# Fitting a nanobody around a cupin's arginine

An arginine projects from a strand of our target, a cupin from Pseudomonadota, with tyrosines nearby. What should a nanobody place around it? Every structure and binding effect described here comes from computation, not measurement.

Target: MARKGKDKKPERKVKPTAAIRPAATVIWDEPPAHYGGAFSKLLVRPESCGSKSIDYRISVYQPRAYVAPHKHRIQEQVYHVLEGEGLMELEGKRTVVRKDDVIFIPPGTEHALYNTGMTDIKFVVVTSPADE

Starting nanobody: QVQLQESGGGLVQPGGSLRLSCAASGSISDFLSVGWYRQDPGKGRELVALIFFDIPPNYAGSVKGRFTISRDNAKNTVYLEMSSLKPEDTAVYYCNADRLNDDGPAQDFWGQGTQVTVSS

The two are predicted to dock like this:
Amino acid sequence: MARKGKDKKPERKVKPTAAIRPAATVIWDEPPAHYGGAFSKLLVRPESCGSKSIDYRISVYQPRAYVAPHKHRIQEQVYHVLEGEGLMELEGKRTVVRKDDVIFIPPGTEHALYNTGMTDIKFVVVTSPADE
Amino acid sequence: QVQLQESGGGLVQPGGSLRLSCAASGSISDFLSVGWYRQDPGKGRELVALIFFDIPPNYAGSVKGRFTISRDNAKNTVYLEMSSLKPEDTAVYYCNADRLNDDGPAQDFWGQGTQVTVSS
Repeated sequence: MARKGKDKKPERKVKPTAAIRPAATVIWDEPPAHYGGAFSKLLVRPESCGSKSIDYRISVYQPRAYVAPHKHRIQEQVYHVLEGEGLMELEGKRTVVRKDDVIFIPPGTEHALYNTGMTDIKFVVVTSPADE
Repeated sequence: QVQLQESGGGLVQPGGSLRLSCAASGSISDFLSVGWYRQDPGKGRELVALIFFDIPPNYAGSVKGRFTISRDNAKNTVYLEMSSLKPEDTAVYYCNADRLNDDGPAQDFWGQGTQVTVSS
């Protein structure tokens, strides 16, 4: 099987195992197309806990940080803002989101999130399926 | 490439005022955001004022009510009006701007900084 992913090694899935994970033990990652200090902790993935369908992560964007407009072919997502504020863009429409706002993003929906505030925005992202 | 050049810093007494300018070498009308940071020696940069898109400006709590950010797209210039200055406002002030690049990485531009010293 030939992979076109010349720049990445495939991540190995692990056997599904029930787990309690302290978030403090998980490192911050900088996902692709994220700019200005947009970091995530990948808490539940096929390669960590062996999840079959779920990617669960905590993201923190520094002021001015953002994820560029993009969309997913089959994945749906939920964002849940825990702290701070930002500007959520859905199909070109921009709306301020704040603590405890929940955003559902169906497959094929173009979206971006910009930290337009003066402090970090912290939010949960749940994605299913975990990979496309 | 856009270059940013700050000016207007200097020495001022507590309670005084200064106007910082940030001249861009090109158009700033399509920038995602423009802002001002400040930095004490040995510390990280602190964002103090921000214009993101065309929404109302945001400010750090420590400067709200005393500082005003604005931009003049016709002059390709960003301003920071500072009033009621305090010794704790002493810092190097940096102008920053972002542009979203449709076909490549985002472009993030910084000036060289201008010193503001508030001293009795």

Numbering runs sequentially along each chain, without an antibody scheme. The arginine is target R64. At the start, binder S33, Y37 and N96 hydrogen-bond to it, and D98 forms a salt bridge with it.

Each step alters the binder and is compared with the best design so far. Only swaps from improving steps are carried forward.

## Step 1: F52Y

Would the nanobody bind better or worse after F52Y?

Result: Neither; predicted binding is similar. In CDR2, F52 lies against target R64, Y114 and T116. Tyrosine keeps these contacts, reaches N115 and hydrogen-bonds to the R64 backbone. Burying a hydroxyl may cost what the bond earns.

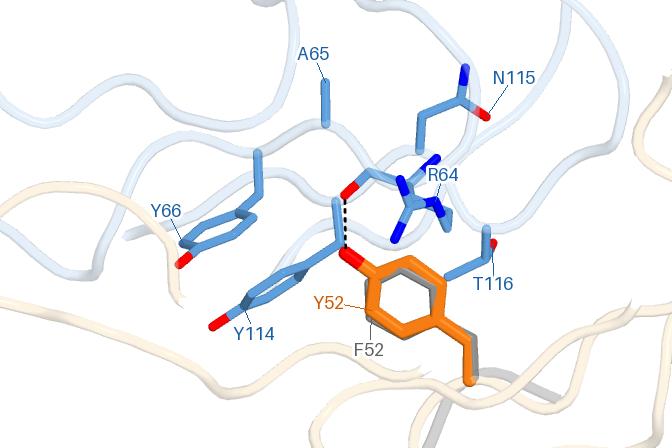
F52Y beside target R64, Y114, N115 and T116, with the old side chain gray, the new one orange and target residues blue. Dashes in these pictures mark polar contacts in a single prediction; a bond that most other predictions lack is treated as absent in the text.

## Step 2: D98F

How does binding shift, if at all, with D98F?

Result: It shifts downward in the prediction. This CDR3 position trades its salt bridge to target R64 for ring packing against R64 and Y66, and binder L50 loses its R64 contact. A bulky nonpolar ring seems a poor substitute for a small acid here.

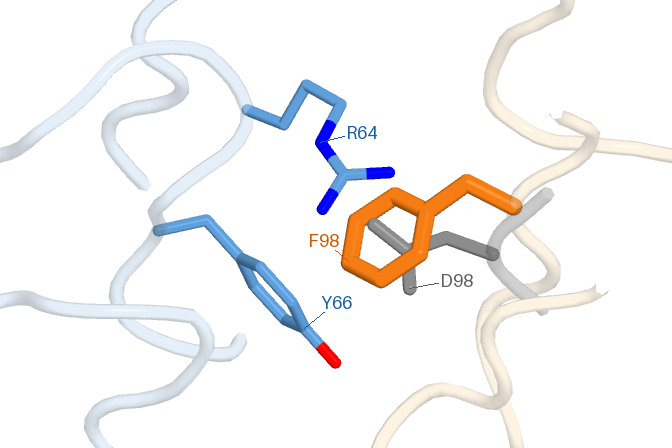
D98F with target R64 and Y66.

## Step 3: S33N + F53Y

If S33N + F53Y were made, would binding suffer?

Result: Yes, it is expected to suffer. In CDR1, asparagine loses serine's hydrogen bond to target R64. In CDR2, tyrosine keeps target R94 and Y114 but leaves L87. New contacts elsewhere apparently fail to compensate, and either swap could be responsible.

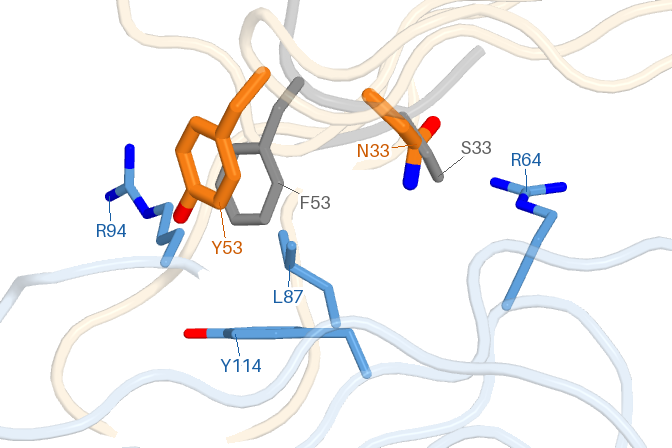
S33N + F53Y with target R64, L87, R94 and Y114.

## Step 4: L32M + I55L + A106S

Does L32M + I55L + A106S gain or lose affinity?

Result: It gains predicted affinity, and all three swaps are kept. Binder L55 adds target L87 to its T116 contact, while M32 still rests on target Y66 and Y114, and S106 on target Y35. The backbone of binder N101 now hydrogen-bonds to Y66. Snugger nonpolar packing may help, but no swap can be credited alone.

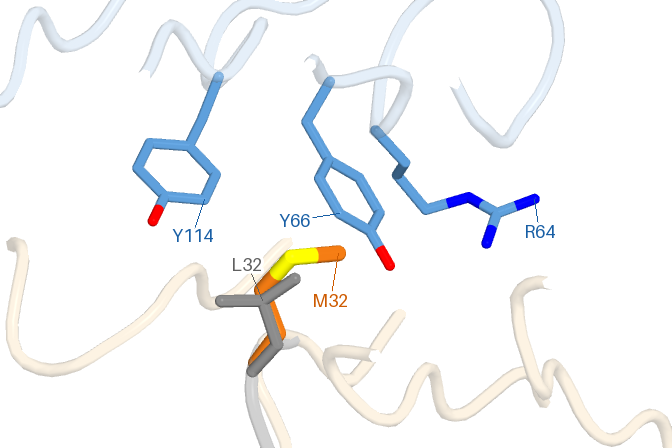
L32M with target R64, Y66 and Y114.

## Step 5: S33Y + N96P + N101E

How does S33Y + N96P + N101E alter the interaction?

Result: The modelled interaction is diminished. Binder S33 now only grazes target R64, and tyrosine adds a hydrogen bond and packing there. However, proline lacks the amide with which N96 bonded to R64, E101 loses the backbone bond to target Y66, and binder D98 loses its salt bridge. These polar losses plausibly outweigh the gain.

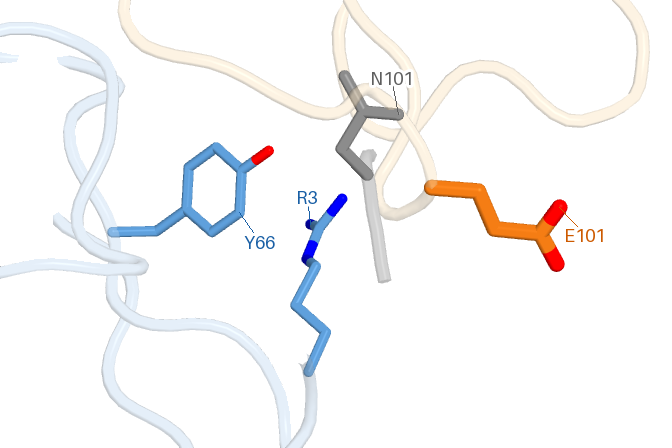
N101E with target R3 and Y66.

## Step 6: L50H + R99P

Could L50H + R99P weaken the interaction?

Result: Yes, it is predicted to be far weaker, and no reliable binding arrangement emerges. Binder L50 lay against target R64, while R99 only brushed Y66. Histidine may be too polar there, or proline may distort CDR3; we cannot tell which.

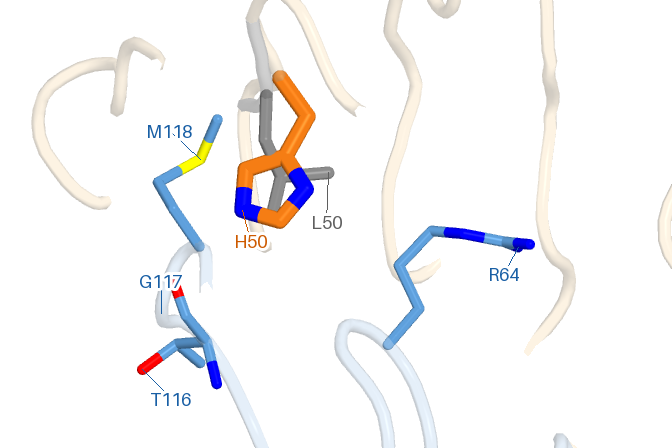
L50H laid onto the earlier design's pose, with target R64, T116, G117 and M118.

## Step 7: F53W + L100V

Would the nanobody bind better or worse after F53W + L100V?

Result: Neither; computed binding is about the same. Tryptophan covers target L87, R94 and Y114 as phenylalanine did. In CDR3, the shorter valine nearly loses touch with target Y66, and contacts with target Y35 pass from binder G104 and S106 to N101. The swaps may be neutral or may cancel.

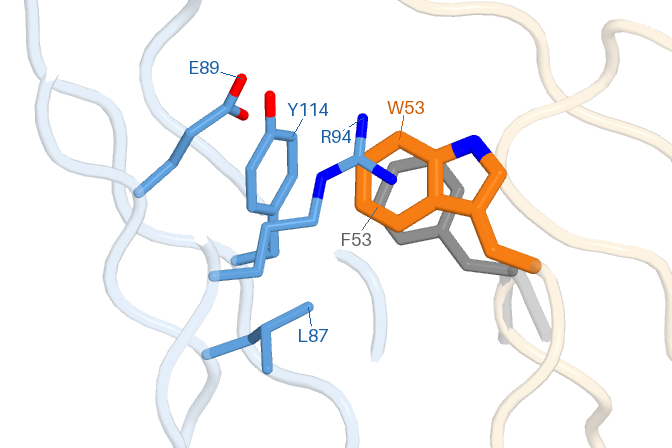
F53W with target L87, E89, R94 and Y114.

## Step 8: S33W + Y59M

How does binding shift with S33W + Y59M?

Result: Predicted binding drops sharply. Tryptophan reaches target R64, N115 and T116, but binder F53 loses L87 and Y114, and binder L55 loses T116. Position 59 only skims target M118 either way. The large ring may be crowding CDR2 out of place.

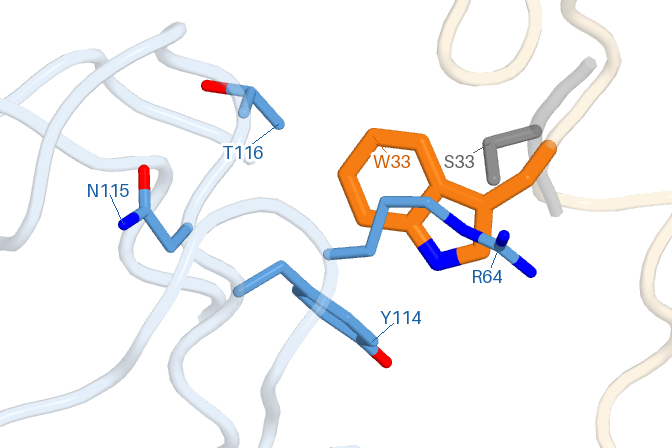
S33W with target R64, Y114, N115 and T116.

## Step 9: L50F

If L50F were made, would binding suffer?

Result: No, predicted binding improves, and F50 is kept. Leucine met only target R64; phenylalanine also covers T116, G117 and M118. Its flat ring probably fills spare room against this loop, where glycine has no side chain to obstruct it. Binder S33 regains its R64 hydrogen bond and S106 gains one to target Y66, although binder L55, N101 and G104 lose contacts.

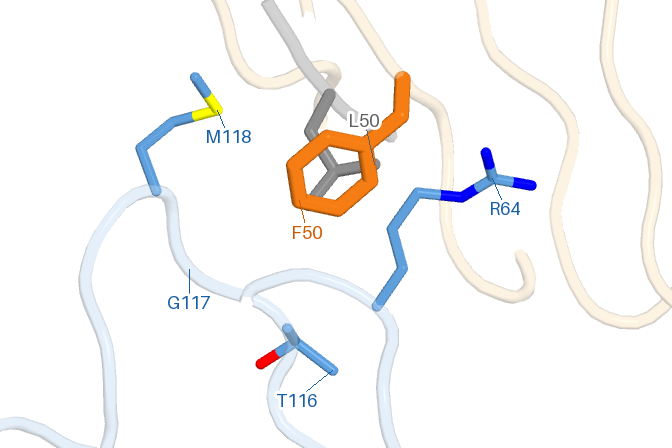
L50F with target R64, T116, G117 and M118.

## Step 10: N96Q + L100V + S106V

Does N96Q + L100V + S106V gain or lose affinity?

Result: It loses a great deal of predicted affinity, and its placement becomes uncertain. Binder N96 had bonded to target R64, L100 had covered Y66, A68 and P69, and S106 had bonded to Y35 and Y66. A longer amide or the missing hydroxyl might upset CDR3. L100V was tolerated in step 7, though in different company.

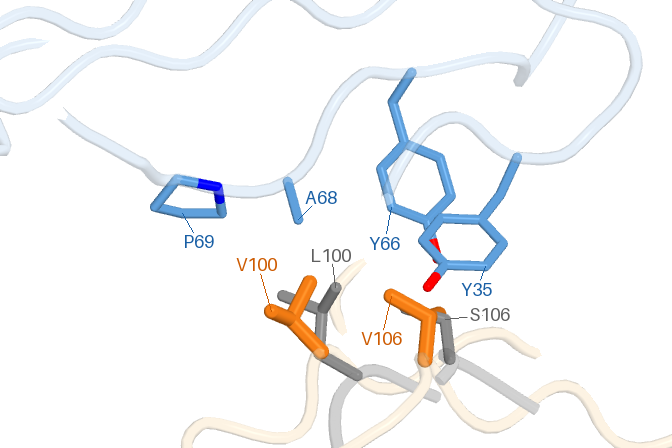
L100V + S106V with target Y35, Y66, A68 and P69.

## Step 11: S33A + F52Y

How does S33A + F52Y alter the interaction?

Result: The predicted interaction weakens. Binder Y52 again bonds to the backbone of target R64, but alanine cannot make serine's hydrogen bond to that arginine. F52Y alone was neutral in an earlier design, so the lost serine hydroxyl is the likelier cause.

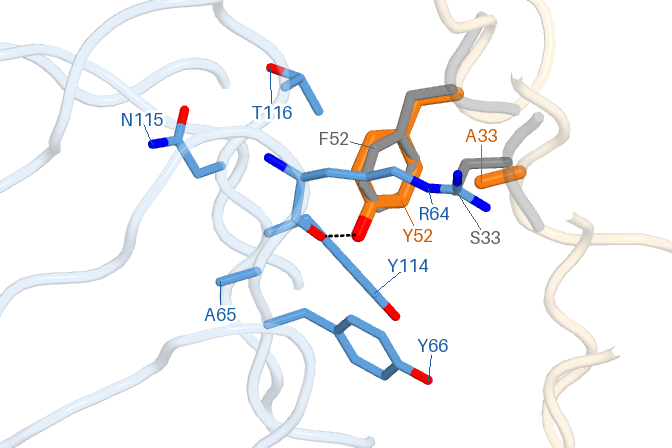
S33A + F52Y with target R64, Y114, N115 and T116.

## Step 12: N58S + D98A

Could N58S + D98A weaken the interaction?

Result: Yes, greatly, according to the prediction. In CDR2, serine keeps target M118 but loses asparagine's bond to the T116 backbone. Alanine removes the salt bridge to target R64, and binder L47, F50 and N96 also lose their hold on it. Shortening both polar side chains seems to loosen the whole pocket.

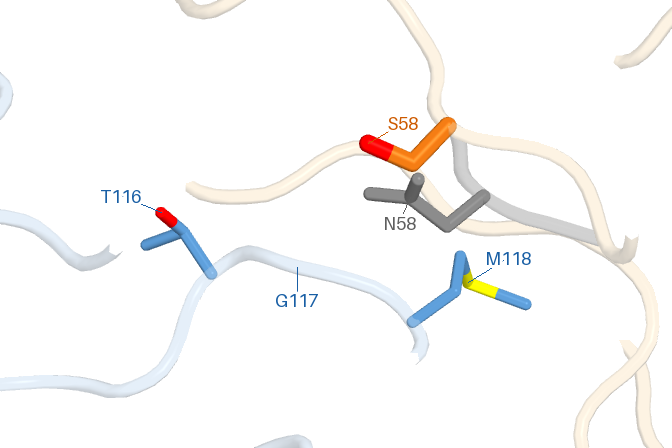
N58S with target T116, G117 and M118.

## Step 13: G35F + F52M

Would the nanobody bind better or worse after G35F + F52M?

Result: Much worse, by prediction. Binder G35 scarcely met target R64, whereas phenylalanine presses against it; methionine keeps F52's partners. Binder S33, L47 and F50 all lose their R64 contacts, suggesting crowding by the new ring, though losing the ring at 52 may also matter.

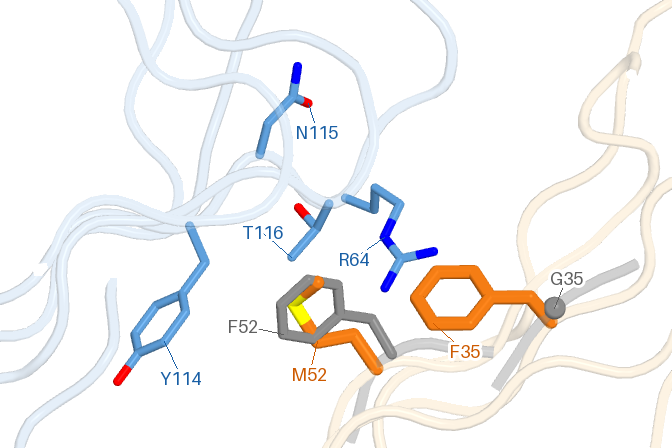
G35F + F52M with target R64, Y114, N115 and T116.

## Step 14: G35P + N58R + P105V

How does binding shift with G35P + N58R + P105V?

Result: Predicted binding hardly shifts. Compact proline nestles against target R64. Binder R58 trades the bond to target T116 for a salt bridge with E85, while position 105 stays at the fringe and binder M32 loses target Y114. Gains and losses may balance.

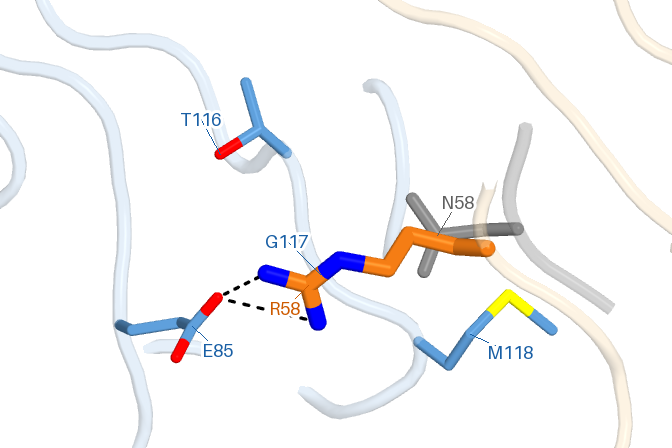
N58R with target E85, T116, G117 and M118.

## Step 15: Y59S + P105R

If Y59S + P105R were made, would binding suffer?

Result: No, it is expected to improve, and both swaps are kept. Before and after, binder positions 59 and 105 only graze target M118 and Y35, respectively, so their contacts do not explain the gain. Binder D98 exchanges its salt bridge with target R64 for packing and a hydrogen bond with Y66. Perhaps removing proline lets CDR3 settle differently.

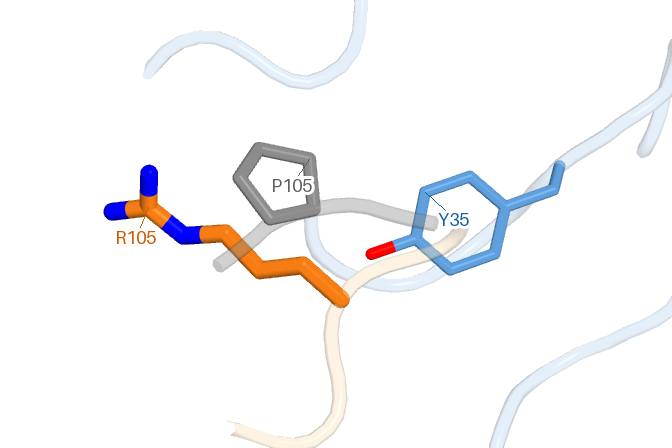
P105R with target Y35.

## Step 16: D98E

Does D98E gain or lose affinity?

Result: It loses predicted affinity. Both acids touch and hydrogen-bond to target Y66, so the contacts offer no explanation. Glutamate's longer, more flexible side chain may be costlier to hold in place.

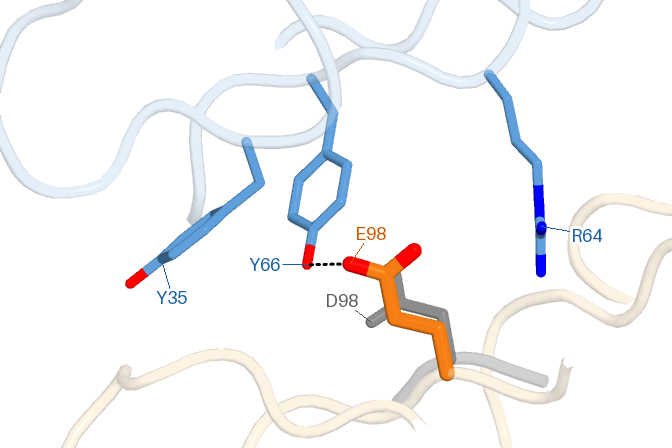
D98E with target Y35, R64 and Y66.

## Step 17: N58K + L100F

How does N58K + L100F alter the interaction?

Result: The computed interaction is greatly diminished. Lysine keeps target T116 and M118 and adds a salt bridge to E85; phenylalanine keeps Y66, A68 and P69. Yet binder D98 loses its packing against Y66, and S106 its backbone bond to target Y35. The larger ring may displace its CDR3 neighbours, though neither swap was tried alone.

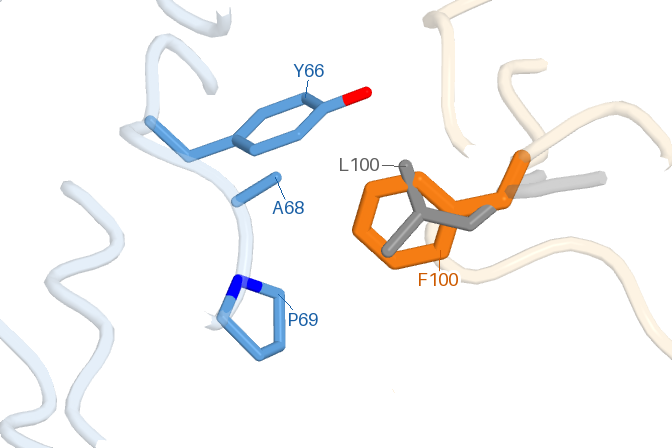
L100F with target Y66, A68 and P69.

## What this target wants

The best design comes from step 15 and carries L32M + L50F + I55L + Y59S + P105R + A106S. It is predicted to bind far better than the start, with a confidently modelled interface.

Final nanobody: QVQLQESGGGLVQPGGSLRLSCAASGSISDFMSVGWYRQDPGKGRELVAFIFFDLPPNSAGSVKGRFTISRDNAKNTVYLEMSSLKPEDTAVYYCNADRLNDDGRSQDFWGQGTQVTVSS

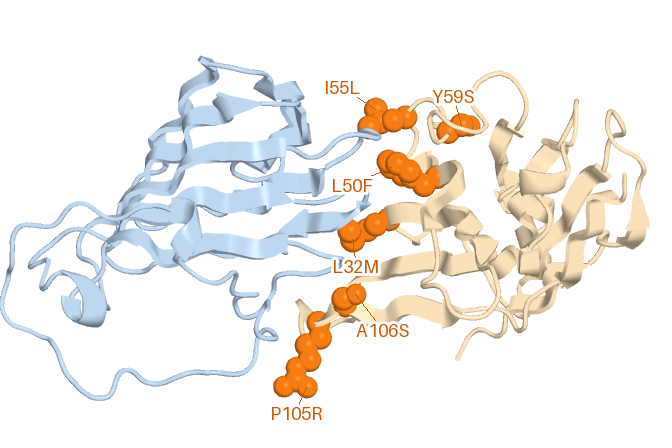
The final complex, with the target pale blue, the binder pale orange and side chains that differ from the start as orange spheres.

The predictions favor enclosing target R64 with hydrogen-bonding partners at binder S33, Y37 and N96, and nonpolar walls at L47, F50 and F52. Phenylalanine at 50, which also covers the target's T116–M118 loop, is the only swap shown to help alone. Beside it, they favor an aromatic at binder 53 against target L87, R94 and Y114, leucine at 55 against T116, and a polar partner at 58 for the T116 backbone or E85.

Around target Y66, they favor nonpolar M32 and L100, the hydroxyl of S106, and aspartate at 98 over glutamate or phenylalanine. That aspartate need not form a salt bridge.

They argue against large rings at binder 33, 35 or 100 and against disturbing the polar side chains around target R64, although this evidence comes mostly from combined swaps. An added contact is no sure gain, especially when neighbouring contacts are lost.